# A nanobody against an RTX toxin-activating lysine-acyltransferase

An aspartate in a surface loop, touched by two of the starting nanobody's binding loops, marked this site on the RTX toxin-activating lysine-acyltransferase of Sedimenticola. All structures and binding effects described here were computed, not measured.

Target, possibly a single domain: MKQKELRIVMPQRGDVVNEAEVLGASVWLWMHSNRHRLMTLHHLNQMLLPVIRQGQYVLAFEAGKPVFFFSWAYFDVAAEQRWLADPDRLFEEADWNSGDRAWLIDWVAPFGHSRRMRYLLDEALFPHSCIRLLSRNASGCRARILQHRGRKVTRDEARAYFAARPLPLPGMNTFARTVNTGHQG

Starting nanobody (VHH): EVQLAESGGGLVEPGGSLRLSCAASGRISSINAMGWGRQAPGKQRELVATISRRGSTNYVDSVKGRFTISRDNAKNTVYLQMNSLKPEDTAVYYCNAMVRSPGQPQYDSWGQGTQVTVSS

Folding the sequences together gives this model.
């Protein structure tokens, strides 16, 4: 069986990227996502445009159609506190690059590409990176903080990275877990 | 690219003070945070103090209350004021910049290091 090739768009390649075209592809993905399809144009301006302008996204196409969008931010302690207090709250554009604390903001894979893209991100795109993410239970209001490492980050290196960036709220670390599936290529 | 130039290390008696400086040049707008790491013989490098783009600071417990990180935005320079120095603070101190690149995760840029020795 032949897998279709993925075309990856990351601003790191230096290609001229039309913001409106990237936004259009991202909105296409949002329209096919149950979580995103009810969001407003105000949400697009606050949640997508700053990330696109700052180049902090990965967009993937399969056979010419958008299939995946991943975005992240680098918070300082204050922006992180606001994020954790209300993850649906809109941020100022400056918050997205205010510090050194990496957070997954959005993961949009409405056509089943999550496993494929996670593998590619861990092995080829971000093998040396650590990031936190907020995992929500779809049936409840409960949230967990997960700590993830790329394939080439050792467990000791990841521990050191996160220890230098402690969560500011009591008990937050009790919900965090390190993703334990790093394979060496 | 970002270049980091450190100064201010030296020999000091216990209880003394030193002030480290680190001047950043190059793509300054790409820096999300700066800081200082140290590496004692036989130990891993540890990040001991950081200052974010907007001035938020963070310290590890072993230096809280004794070390102060600050920034002069006009000179693109970060300082580490080290007071009440102890023999266990002896290490090579490295300036650190946490640099954003579009489409890529943040990465660390490190300076050459400056020796700090605390002994009687």
């Amino acid at each position: 069986m032949k897998q279709k090739e993925l075309r990856i768009v990351m601003p790191q390649r230096g290609d001229v990227v039309n913001e409106a075209e990237v936004l259009g592809a991202s909105v296409w993905l949002w329209m096919h996502s149950n979580r995103h399809r009810l969001m407003t144009l105000h949400h697009l301006n606050q949640m997508l445009l700053p990330v696109i302008r700052q180049g902090q996204y990965v967009l993937a196409f399969e056979a010419g159609k958008p299939v995946f969008f991943f975005s992240w931010a680098y918070f300082d302690v204050a922006a992180e506190q606001r994020w954790l207090a209300d993850p649906d709250r809109l941020f100022e554009e400056a918050d997205w690059n205010s510090g050194d604390r990496a957070w997954l903001i959005d993961w949009v894979a409405p056509f089943g590409h999550s496993r494929r893209m996670r593998y590619l991100l861990d092995e080829a795109l971000f093998p040396h990176s650590c990031i936190r993410l907020l995992s929500r239970n779809a049936s409840g209001c409960r949230a967990r903080i997960l700590q993830h490492r790329g394939r080439k980050v050792t467990r000791d290196e990841a521990r050191a990275y996160f220890a230098a960036r402690p969560l500011p709220l009591p008990g937050m670390n009790t919900f965090a877990r390190t993703v334990n599936t790093g394979h060496q290529g | 690219e970002v270049q980091l130039a450190e100064s201010g290390g030296g020999l000091v008696e216990p209880g003394g003070s030193l002030r480290l400086s680190c001047a950043a040049s190059g793509r300054i707008s790409s820096i999300n945070a700066m800081g200082w790491g140290r590496q004692a013989p036989g130990k891993q490098r540890e990040l001991v103090a950081t200052i974010s783009r907007r001035g938020s600071t963070n310290y590890v417990d072993s230096v809280k209350g004794r070390f102060t990180i600050s920034r002069d935005n006009a000179k693109n320079t970060v300082y580490l004021q080290m007071n009440s120095l102890k023999p266990e603070d002896t290490a090579v101190y490295y300036c650190n910049a946490m640099v954003r690149s579009p489409g890529q995760p943040q990465y660390d840029s490190w300076g050459q290091g400056t020796q700090v020795t605390v002994s009687s």

Numbering is sequential along each chain, without an antibody scheme. The aspartate was target D100, against which binder A33, M98 and Q106 packed. Each candidate carried one replacement in the template, the best design up to that point.

## N58S

N58S seemed, in the predictions, to enhance affinity greatly. In CDR2, the asparagine had hydrogen-bonded to the backbone of target A164, whereas serine bonded to target R101. A short side chain with a hydroxyl acceptor probably suited the space beside that arginine. This candidate became the template.

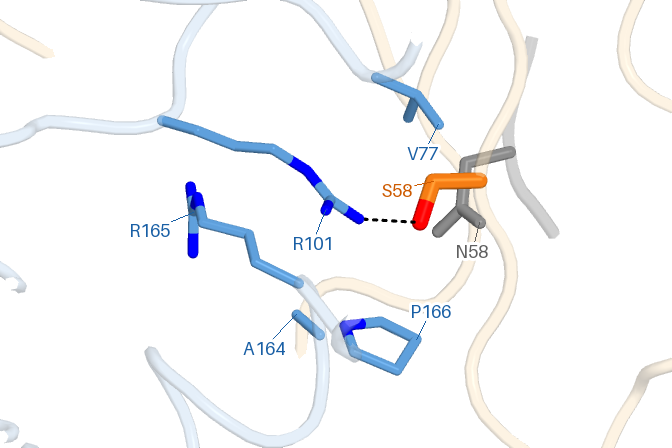
N58S near target R101 and A164, with the old side chain gray, the new one orange and target residues blue. Only one of the repeated predictions is pictured each time, with dashes for its possible hydrogen bonds; a bond that most other predictions lack is treated as absent in the text.

## G103F

With G103F, predicted recognition of the target deteriorated. The CDR3 glycine had grazed target P11 and Q12, and phenylalanine brushed only Q12. The ring found no real packing, perhaps while restricting a loop that needed glycine's flexibility.

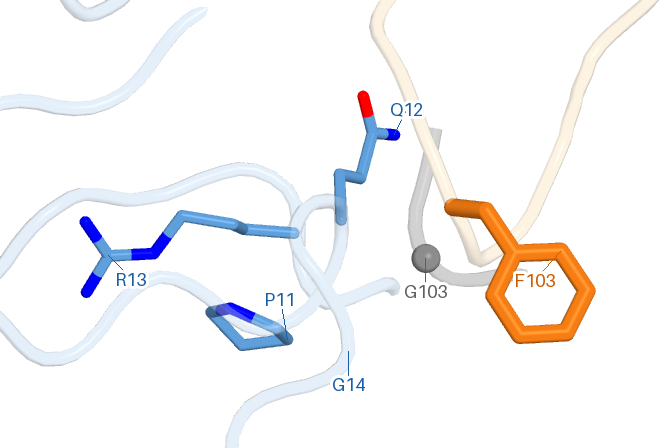
G103F near target P11 and Q12.

## R54H

The computed change in binding for R54H was a large decrease. This CDR2 arginine had formed salt bridges with target D76 and D95 and a hydrogen bond with target S98, despite the like charge of target R82 nearby. The histidine candidate could not be placed reliably. Shorter and mostly neutral, histidine presumably could not engage the acidic pair.

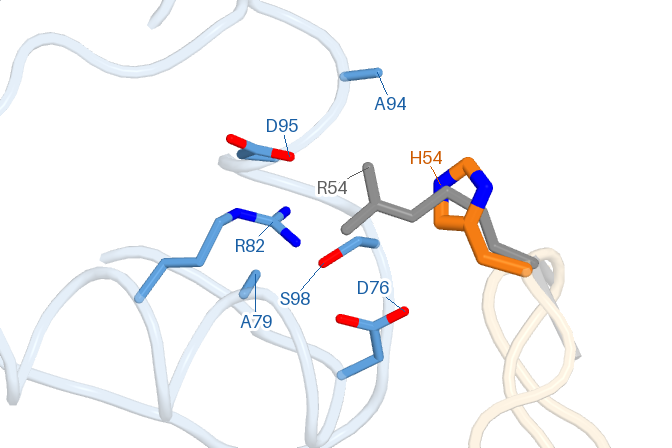
R54H near target D76, R82, D95 and S98.

## G103L

G103L appeared to diminish modelled affinity. Like phenylalanine, leucine lost glycine's faint contact with target P11 and only skimmed target Q12. The difficulty therefore seemed to extend beyond aromatic rings.

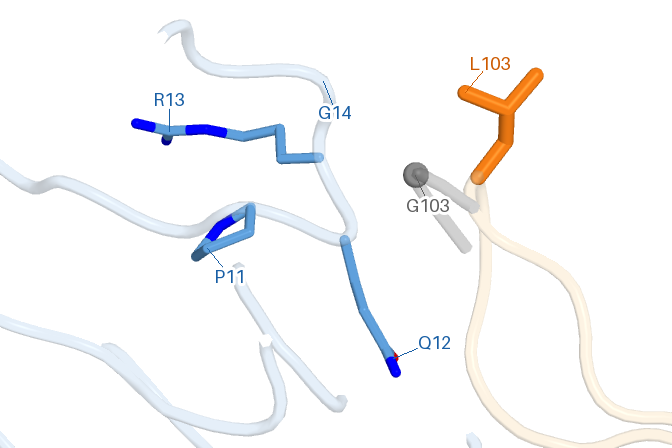
G103L near target P11 and Q12.

## S58T

When S58T was made, predicted recognition fell sharply. Threonine gave up serine's hydrogen bond to target R101 and lay only loosely against target V77, R101 and A164. Binder Q106 also lost its backbone hydrogen bond to target Y74. The added methyl group may have kept the hydroxyl from orienting properly.

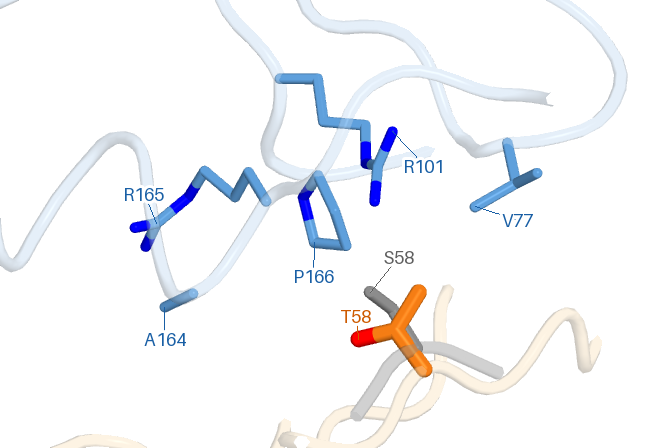
S58T near target V77, R101 and A164.

## S52L

For S52L, the calculations indicated a steep drop in binding. The CDR2 serine had rested against target D76 and hydrogen-bonded to it; with leucine, no dependable complex emerged. A bulky hydrocarbon probably crowded the carboxylate while depriving it of a donor.

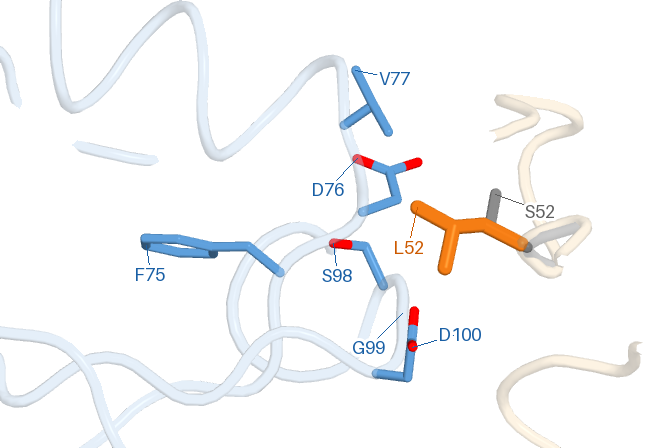
S52L near target D76, with the variant laid onto the earlier design's pose.

## N32R

N32R seemed to lower predicted affinity. In CDR1, asparagine had packed against target N97 and G99 and bonded to the G99 backbone. Arginine merely skirted target residues 97 to 100, and the nanobody shifted.

Binder S56 gained a hydrogen bond to the backbone of target A78, while binder R100 met target Y74 and bonded to the backbone of target G99. However, binder P105 left target F126, and binder Q106 lost its packing and backbone bond with Y74. Arginine was perhaps too long to sit where the amide had.

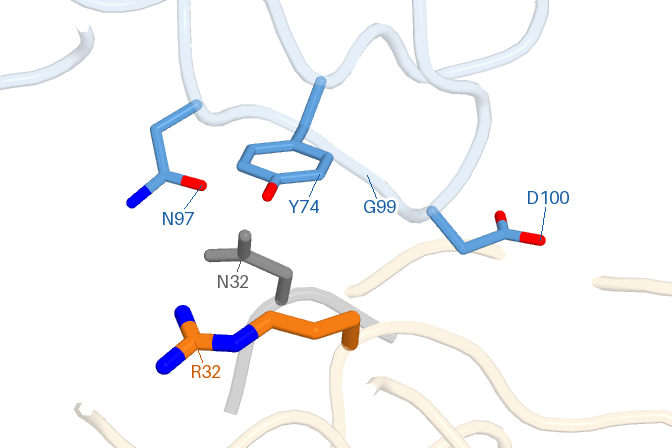
N32R near target N97, G99 and D100.

## T50N

Recognition was expected to worsen with T50N. The CDR2 threonine had hardly reached target D100, whereas asparagine hydrogen-bonded to it. The contacts did not explain the decline, though a new bond does not always repay the cost of stripping water from polar groups.

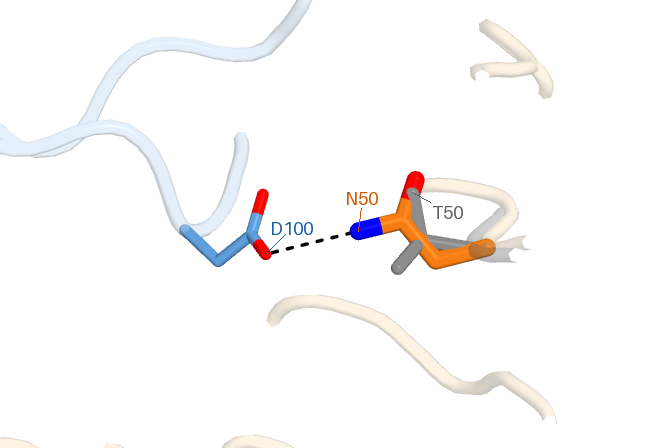
T50N beside target D100.

## S58D

The modelled effect of S58D was a large loss of binding. Serine's bond to target R101 gave way to an uncertain placement of the whole nanobody. Although aspartate might in principle pair with arginine, its charge or shape apparently did not fit here.

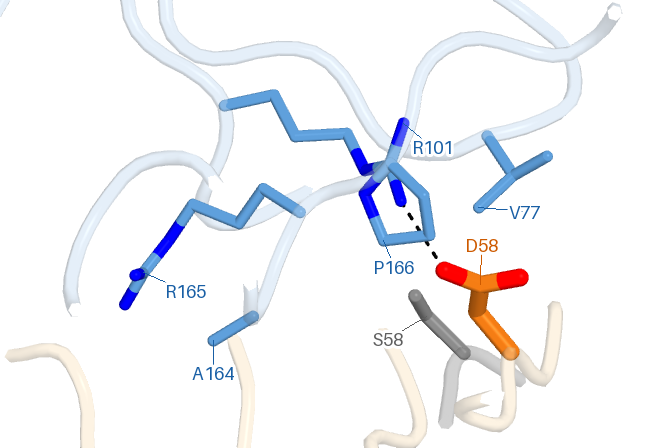
S58D near target R101 and A164.

## S58G

S58G appeared to reduce computed affinity severely. Glycine lacked the hydroxyl that had bonded to target R101 and made only glancing contact with target V77. Binder P105 lost its packing on target F126, and binder Q106 its backbone bond to target Y74. Smallness alone was evidently insufficient: serine seemed to supply both a compact shape and a well-placed hydroxyl.

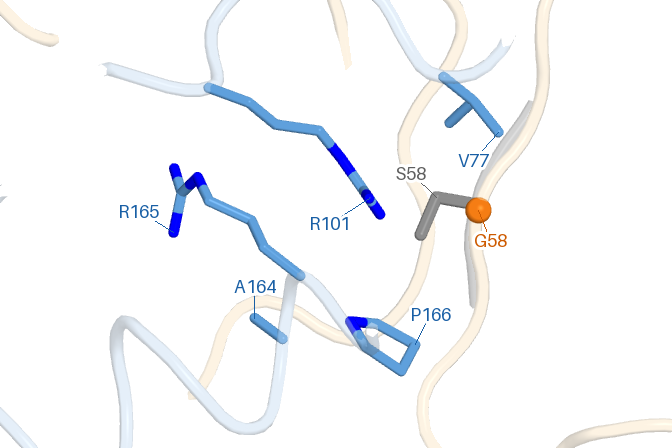
S58G near target V77 and R101.

## S56Y

Once S56Y was introduced, predicted recognition deteriorated greatly. This CDR2 serine had packed against target D76 and hydrogen-bonded to it, while tyrosine lay on target A78 instead. As at binder position 52, a small hydroxyl side chain seemed to suit the aspartate better than a large one.

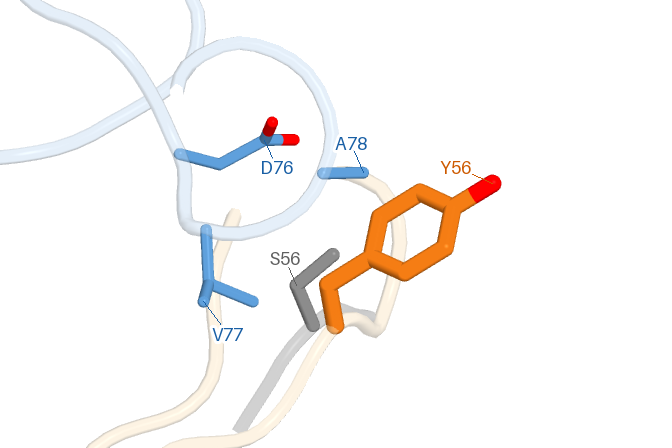
S56Y near target D76 and A78.

## R100E

The forecast for R100E was much weaker binding. The CDR3 arginine had hydrogen-bonded to target Q56 and the backbone of target Q54, and had packed against target N97. Glutamate left the binding arrangement unresolved. It could not donate those bonds, and its charge may have been unwelcome near the site's aspartates.

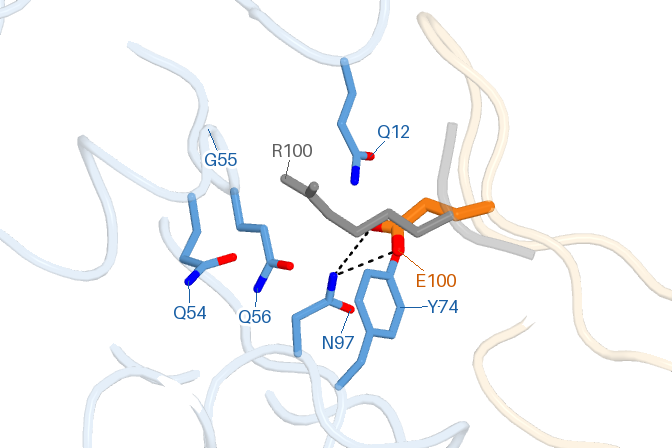
R100E near target Q54, Q56 and N97.

## P102R

P102R seemed to enhance predicted affinity. In CDR3, proline had scarcely met target Q12. Arginine packed against target P11 and G55 and hydrogen-bonded to the backbone of target R53, so its reach and donor groups probably recruited a little-used surface.

In CDR2, R54 gained packing on target S98, S56 gained packing on target V77, and S58 bonded to the backbone of target A164, although S52 lost its bond to target D76. This candidate, retaining N58S, became the template.

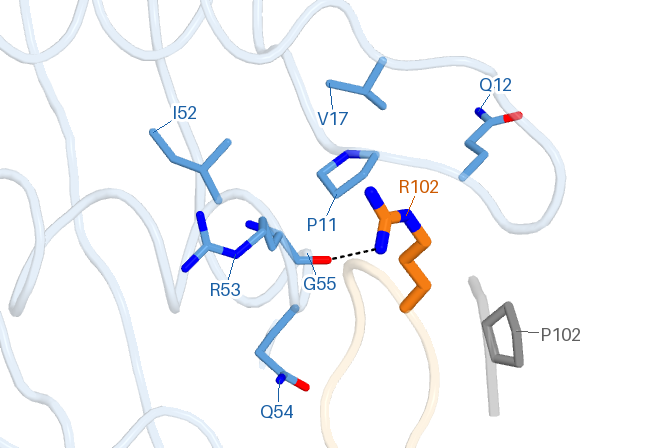
P102R near target P11, R53 and G55.

## A33I

With A33I, predicted recognition of the target worsened sharply. The CDR1 alanine had packed against target D100, but the isoleucine candidate settled into no credible arrangement. There was probably room for a methyl group beside the aspartate, but not for a branched chain. The template was kept.

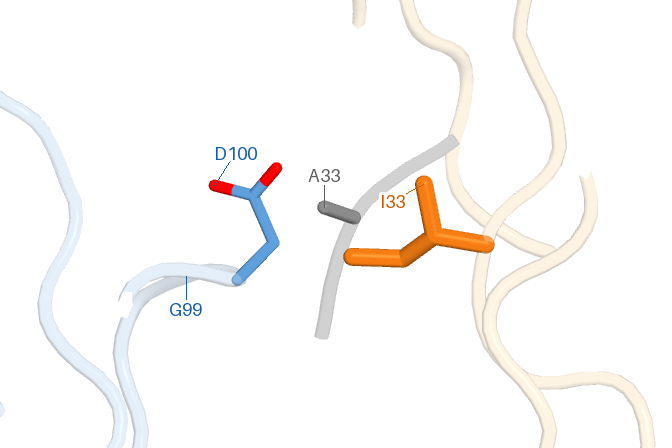
A33I near target G99 and D100.

## G103F alongside P102R

The modelled change in binding for G103F in the new template was a decrease. Here glycine had formed a backbone-to-backbone hydrogen bond with target G55; phenylalanine exchanged it for packing on target G14.

Binder A33 gained packing on target G99, and binder S52 and S56 bonded to target D76. Against that, S56 left target V77, while binder S58 and R102 lost their bonds to the backbones of target A164 and R53, respectively. A large side chain again seemed to disturb the loop's fit.

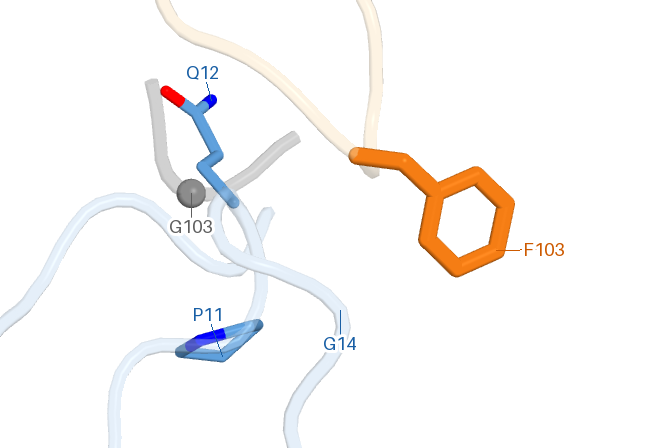
G103F near target P11, Q12 and G14, with the old binder laid onto the new pose.

## What the target favored

The best design combined N58S and P102R. It was predicted to bind far better than the starting nanobody, through a confidently modelled interface.

Final nanobody: EVQLAESGGGLVEPGGSLRLSCAASGRISSINAMGWGRQAPGKQRELVATISRRGSTSYVDSVKGRFTISRDNAKNTVYLQMNSLKPEDTAVYYCNAMVRSRGQPQYDSWGQGTQVTVSS

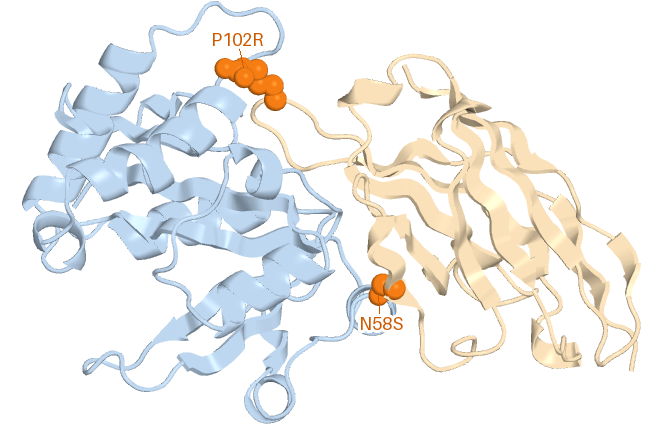
The final complex, with the target pale blue, the binder pale orange and the side chains that differ from the start as orange spheres.

The predictions favored arginine at binder 54, bridging target D76 and D95; at 100, against target N97; and at 102, reaching target P11, G55 and the R53 backbone. They favored compact residues in close quarters: serine at binder 58 for target R101, serines at 52 and 56 near target D76, asparagine at 32 on target N97 and G99, alanine at 33 on target D100, and glycine at 103 against target G55. Binder L47, R53, V60, M98, P105 and Q106 also contacted the target but were never varied.

The predictions argued against added bulk at binder 32, 33, 52, 56 and 103, acids at 58 and 100, histidine at 54 and asparagine at 50. At 58, even serine's close relatives threonine and glycine were strongly disfavored.